Side-chain swaps in a minibinder against UPF0292 protein LAKADJCE_00316

The binder covers a patch of UPF0292 protein LAKADJCE_00316, from Methanosarcinales, made of a stretch of helix, the loop after it and the start of the next helix. The middle of this surface is largely nonpolar, with positively charged side chains on either flank. All structures here are computed, and each statement about binding is a prediction drawn from a modeled interface, not a measurement.

Target sequence, possibly one domain of the protein: MDKEKRLERVKELIKELGVSSLDGAVVVVEGRRDEHTLRKLGITGRIVFATYDPVFSFSEKLSQMNSEIIILTDWDRAGEKLAKKLMQHLLSFGVVPNMRFHRLLSSLVRKDIKDVEGLDSYIGRLQYNIQLSANRQYRKNYTFQ

Starting binder, 86 residues: PASLGVTEEDKEILAKMPLSEVTKLAAAAYKLAEKLPPEEDIEIIKEILEILRELAEVHGEKYDELIVFYEEELKEKEEELAEAEQ

Computed backbone of the complex, before any changes:
């Protein structure tokens, strides 16, 4: 997948996440730096932190919110284990969390970044590199007169 | 040969249950299967998936995320079993 298509897909997923957040979904992240990044990216709804309580009691609290639960932990080994543990506990309470954003963003970005905190700078770097490539192609086309 | 013992009559009952209750039953079955030898654990997960896919034929997409979860668990356990046999 080329960089332009990857950037477009990442931006589309973040826009969809923003719509879900506005519709009342609760986004689960690992910490405040992840929340800060999501706020910079336009996510305005409720964000909660997965790392302050034991996973079982945190999952029980989530199950009682009567909201869509979107899990968006980091993509490193610890974040993947946490997501799996949250999923297992929520299923035991009868709640199926939305793992789609975690899964799709992981497939697009995890070779380059390990955490949600890194998304904003990743998008900026990708946009810069695309624009730099476009400028080089333009100069080549017009310097060969 | 491990089995959940789910009959066709049981499947008809499951088809009428809320997603939350089916989810709890699948999670309970999965947790019990983890205590079994790896080959039997895998066979129970396959049976869970078969039932969920039949329910999805009746109810559409509402089971999709649950199915994806157990498909990923199955893949991981099959890979672990294949590695242990080397």
């Amino acid at each position: 997948m080329d960089k332009e298509k990857r950037l477009e897909r990442v931006k589309e997923l973040i826009k969809e996440l923003g719509v879900s957040s506005l519709d009342g979904a609760v986004v689960v992240v690992e910490g405040r730096r992840d929340e800060h990044t999501l706020r910079k990216l336009g996510i305005t709804g409720r964000i909660v932190f997965a790392t302050y309580d034991p996973v079982f009691s945190f999952s029980e609290k989530l199950s009682q919110m009567n909201s869509e639960i979107i899990i968006l932990t980091d993509w490193d080994r610890a974040g993947e284990k946490l997501a799996k543990k949250l999923m297992q506990h929520l299923l035991s309470f009868g709640v199926v969390p939305n793992m789609r954003f975690h899964r799709l963003l992981s497939s697009l970005v995890r070779k380059d970044i390990k955490d949600v905190e890194g998304l904003d700078s990743y998008i900026g770097r990708l946009q810069y590199n695309i624009q730099l490539s476009a400028n080089r192609q333009y100069r080549k086309n017009y310097t060969f007169q | 040969p491990a089995s959940l013992g789910v009959t066709e009559e049981d499947k008809e009952i499951l088809a009428k249950m809320p997603l939350s209750e089916v989810t709890k039953l699948a999670a309970a079955a999965y947790k019990l299967a983890e205590k079994l030898p790896p080959e039997e654990d895998i066979e129970i997960i396959k049976e869970i998936l078969e039932i969920l896919r039949e329910l999805a034929e009746v109810h559409g997409e509402k089971y999709d995320e649950l199915i994806v979860f157990y498909e990923e668990e199955l893949k991981e356990k099959e890979e672990e079993l294949a590695e242990a046999e080397q």

The binder approaches with its second and fourth helices. From helix 2, L19, S20, T23, K24 and A27 lie over the target's L91, F93, G94 and V96. From helix 4, L66 and F69 meet target L91, and F69 also reaches M87 and Q88. Binder E73 and E76 form salt bridges with target K84, while binder E65 pairs with target R103 and contacts M99 and the backbone of R100. Each design is made from, and compared with, the best so far, called the working design.

K24→R + I45→T + E85→Q is predicted to strengthen binding and becomes the working design. Like the lysine, R24 rests against target F93 and G94, but it adds a hydrogen bond to the F93 backbone. Binder A27 also gains contact with target S92. Positions 45 and 85 have no lasting target contact before or after, so arginine is a plausible source of the gain, although no design tests it alone.

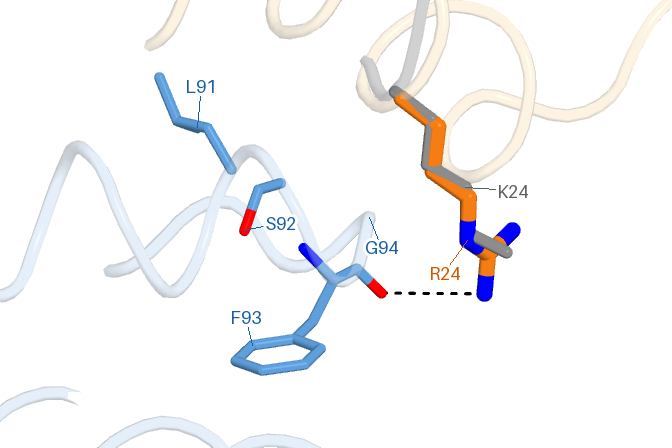
K24→R beside target L91, S92, F93 and G94, with the old side chain gray, the new one orange and the target's residues blue. Each close-up shows one of several predicted models, with close polar atoms joined by dashes; only those that persist from model to model count as bonds in the text.

E65→Y ranks far worse. The tyrosine lies against target V96, N98 and R100 and hydrogen-bonds to N98, but the salt bridge to R103 is gone. The new contacts apparently cannot make up for the lost charge pair.

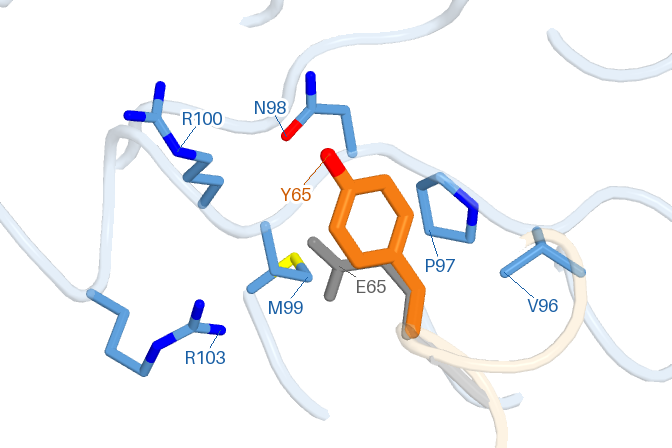
E65→Y with target V96 through R100 and R103.

E65→I is also expected to be a much weaker binder. Isoleucine gives up the bridge to target R103 for nonpolar contact with V96, which seems a poor trade beside an arginine.

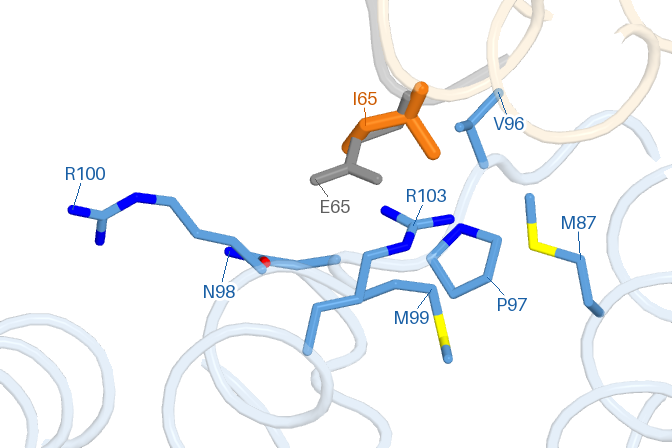
E65→I with target M87, V96 through R100, and R103.

S20→I + T23→Y + E65→Y is predicted to diminish binding sharply, and the model cannot place the binder with confidence. In the working design, S20 sits against target G94, and T23 against L91, G94 and V96. Larger side chains may crowd that loop, but Y65 is already costly by itself, so their share is unknown.

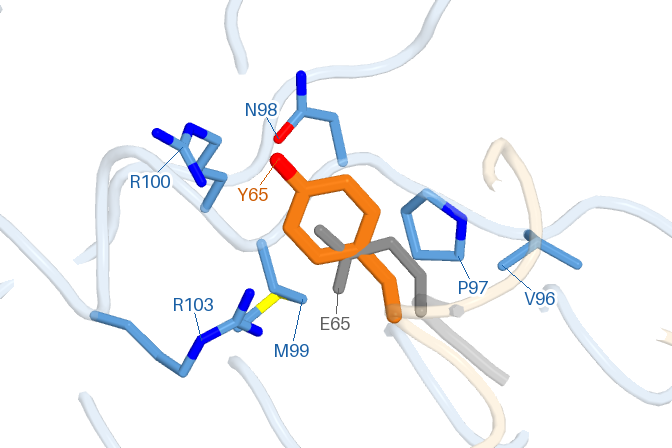
E65→Y near target V96 through R100 and R103, with the variant laid onto the working design's pose.

S20→T ranks worse. Serine nestles against target G94, whereas threonine only grazes it, and binder A27 loses touch with target S92. Glycine lets a partner come close to the backbone, and the extra methyl group may hinder that approach.

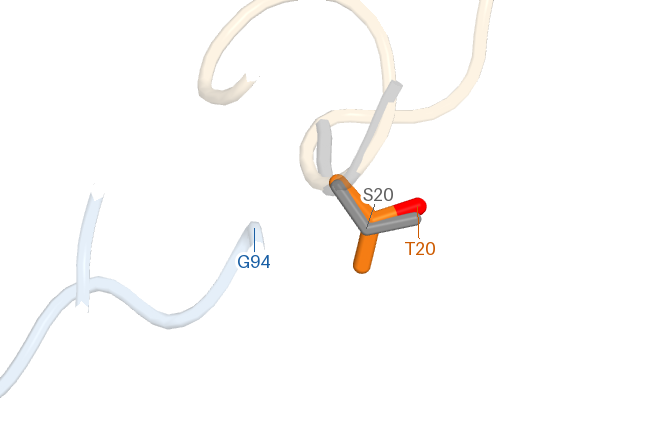
S20→T next to target G94.

With A27→S + F69→D + E72→S, predicted binding weakens greatly and no reliable pose emerges. A27 had covered target L91 and S92, F69 had spanned M87, Q88 and L91, and E72 had only brushed R103. Replacing an aromatic ring with a charge over nonpolar surface is a likely cause, though the swaps are not separated.

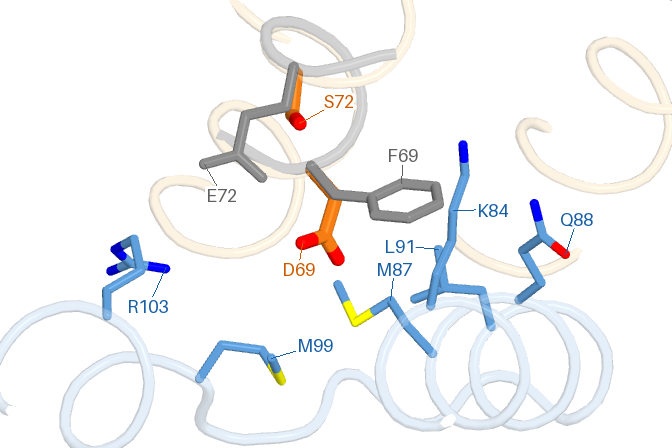
F69→D and E72→S near target K84, M87, Q88, L91, M99 and R103, with the variant laid onto the working design's pose.

E65→D is predicted to weaken binding. Aspartate keeps the negative charge but forms no bridge to target R103, making only glancing contact with M87, V96, P97 and N98. Binder A27 again parts from target S92. Being one carbon shorter than glutamate, aspartate probably lacks the reach.

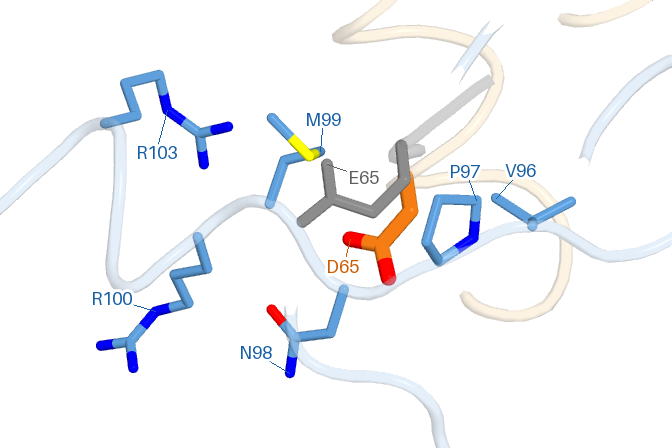
E65→D with target V96 through R100 and R103.

R24→N + L66→I + E72→V ranks much worse, leaving the binder's placement uncertain. Asparagine may be too short for arginine's hydrogen bond to the target F93 backbone, and isoleucine changes the shape that L66 presented to target L91. Position 72 had little contact to lose, but valine also favors a helix less than glutamate does. Any of these could contribute.

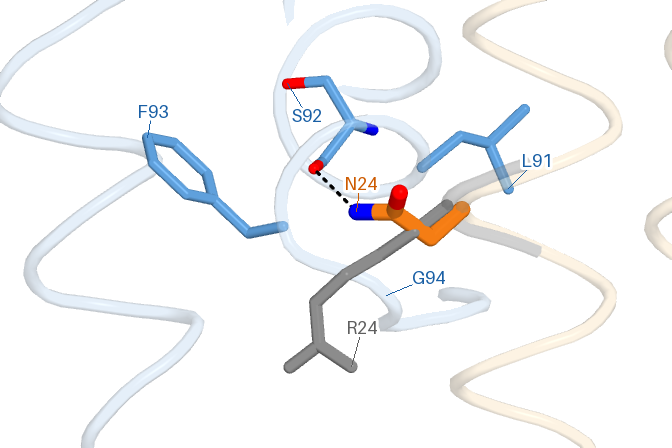
R24→N beside target L91, S92, F93 and G94.

E65→Q is expected to be a weaker binder. Glutamine has glutamate's length without its charge. It lies against target N98 and hydrogen-bonds to the M99 backbone, but does not pair with R103. Together with the aspartate result, this suggests that position 65 needs both charge and reach.

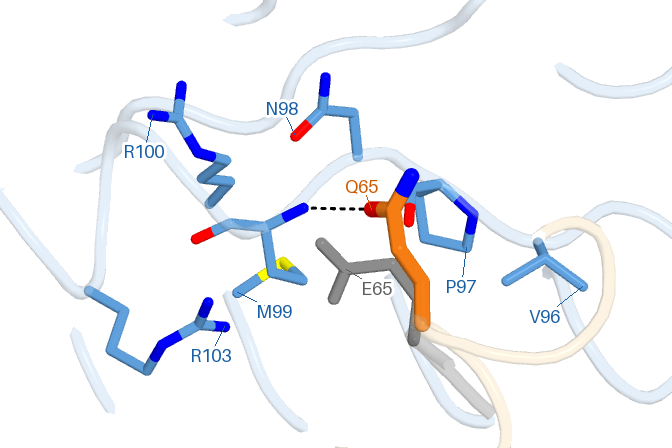
E65→Q with target V96 through R100 and R103.

A27→G + V68→L + Y70→W is predicted to diminish binding greatly, and the binder shifts on the target. G27 keeps only a faint touch on target L91, L68 loses valine's contact with R103, and W70 skims L91 as tyrosine did. In the new pose, binder R24 meets target S92, Y30 meets M87, and E34 forms a salt bridge with K84. However, binder L19 and T23 leave target V96, and S20 leaves G94. Losing this hold on the loop may outweigh the gains, but the shift cannot be traced to one swap.

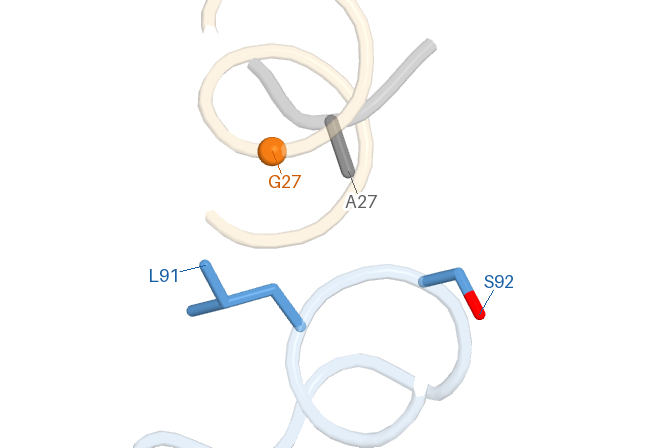
A27→G beside target L91 and S92.

E73→K ranks far worse, with no dependable pose. The glutamate lay against target K84 and formed a salt bridge with it. Lysine puts a positive charge in its place, presumably turning attraction into repulsion.

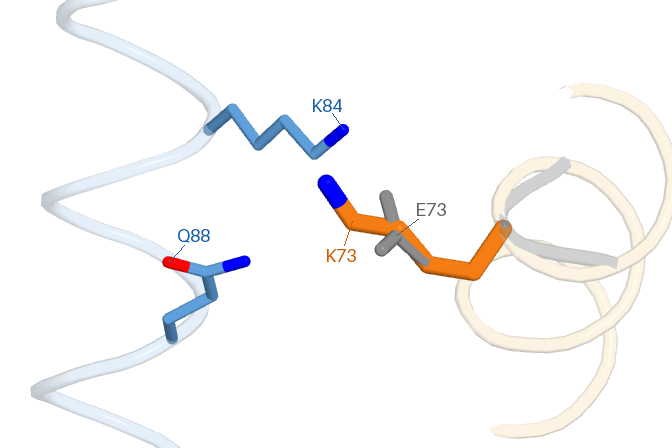
E73→K near target K84 and Q88, with the variant laid onto the working design's pose.

For T23→I + A27→I + F69→E, the expectation is a much weaker binder, and the model settles on no convincing arrangement. All three original side chains touch target L91. The isoleucines add bulk where small residues fitted, and glutamate brings charge where the ring lay, so either crowding or lost nonpolar contact could be responsible.

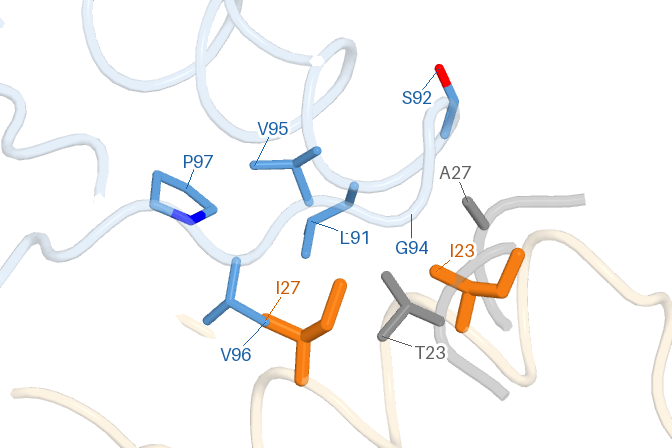
T23→I and A27→I beside target L91, S92 and G94 through P97.

E76→F is predicted to weaken binding severely and leaves the pose in doubt. Phenylalanine cannot reproduce the glutamate's salt bridge to target K84, and a large nonpolar ring is probably ill suited to this charged flank.

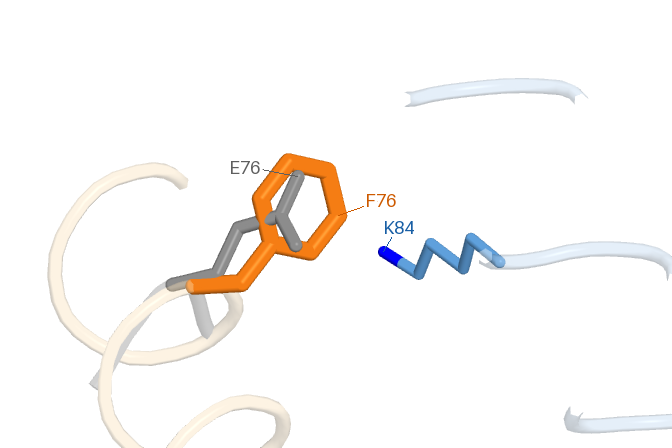
E76→F near target K84, with the variant laid onto the working design's pose.

L66→F + V68→P + E72→K ranks much worse, again without a trustworthy pose. Phenylalanine enlarges the side chain against target L91. Proline, which tends to disrupt helices, replaces the valine that touched target R103, and lysine brings a positive charge near that same arginine. Each is a possible liability, and their effects cannot be told apart.

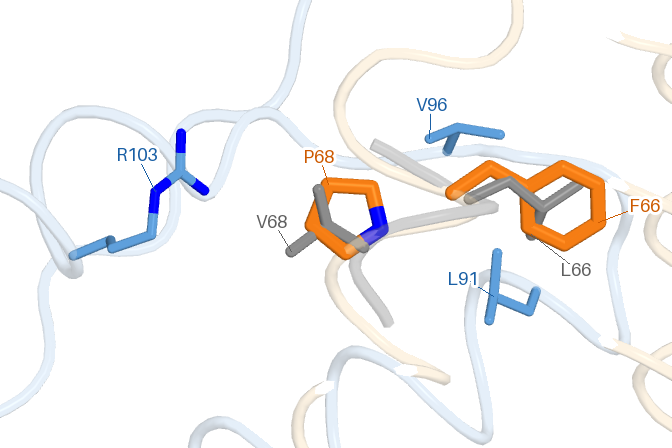
L66→F and V68→P with target L91, V96 and R103.

Y70→V is expected to be a far weaker binder. The tyrosine only skims target L91, valine makes no sustained target contact, and binder L19 loses target V96. These small changes do not readily explain so large a drop. The ring may help hold the binder's own helices in position.

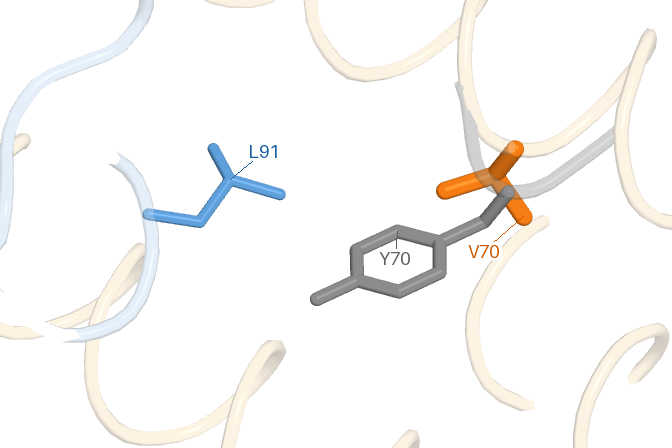
Y70→V near target L91.

E76→V is predicted to diminish binding. The salt bridge to target K84 disappears, and valine finds no lasting contact in return. The penalty is milder than with phenylalanine, but both results point to a role for the acidic side chain.

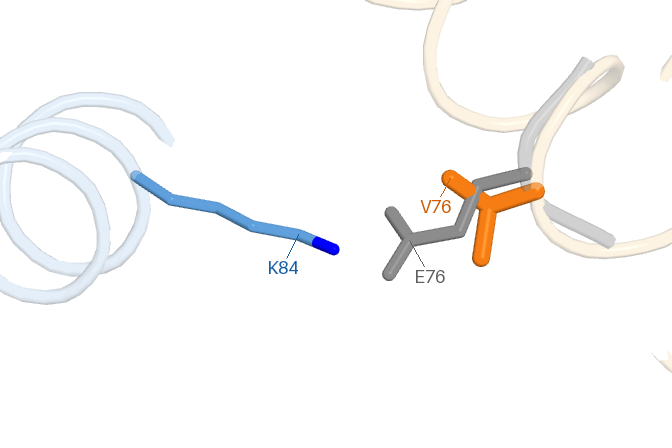
E76→V near target K84.

V68→I is predicted to boost binding and becomes the working design. Isoleucine lies against target R103, as valine did, so the gain comes without a new partner. Its extra carbon may fit more snugly along the arginine's side chain while leaving the charged tip available to binder E65.

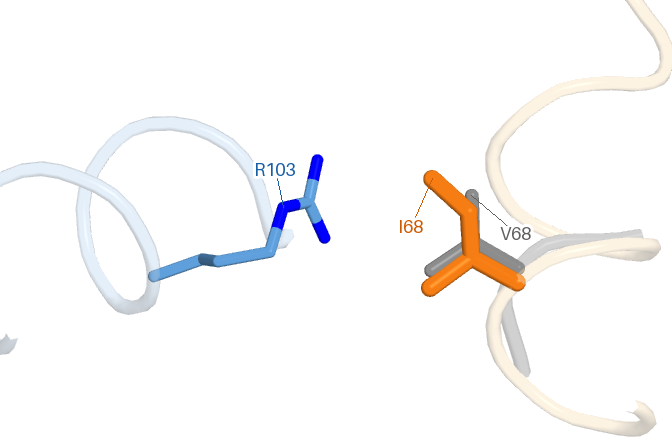
V68→I against target R103.

The best design overall carries K24→R + I45→T + V68→I + E85→Q. It ranks far better than the start, and its interface is modeled with confidence.

Final binder: PASLGVTEEDKEILAKMPLSEVTRLAAAAYKLAEKLPPEEDIEITKEILEILRELAEVHGEKYDELIIFYEEELKEKEEELAEAQQ

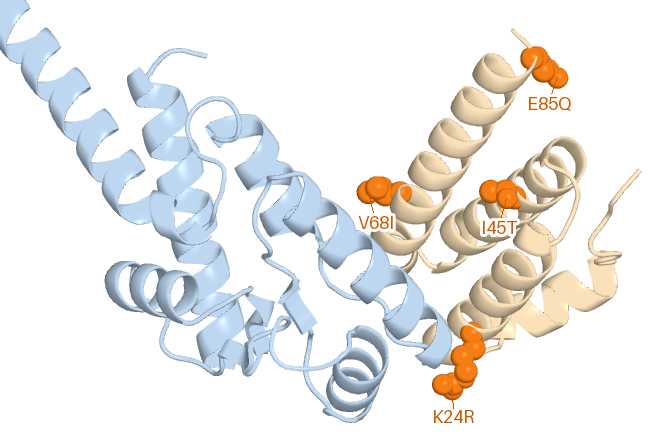
The whole final complex, with the target pale blue, the binder pale orange and the side chains that differ from the start shown as orange spheres.

Against this target, the predictions favor a close-fitting center with acidic side chains on both flanks. The clearest evidence, from single swaps, supports glutamate at binder positions 73 and 76 for target K84, and at 65 for target R103. In the final model, E65 also hydrogen-bonds to the backbone of target M99 and R100. Beside it, isoleucine at 68 is preferred to valine against R103. Serine at 20 suits target G94 better than threonine, and tyrosine at 70 is worth keeping despite its slight contact.

The support for the rest of the center comes from combined swaps or contacts alone and is less certain. The models favor nonpolar L66 and F69 over target L91, compact T23 and A27 against the same residue, L19 on target V96, and arginine at 24 reaching the target F93 backbone. They argue against neutralizing the glutamates at 65 and 76, shortening E65 or reversing the charge of E73. More tentatively, they also disfavor added bulk along the target loop, charge at position 69 and proline within helix 4.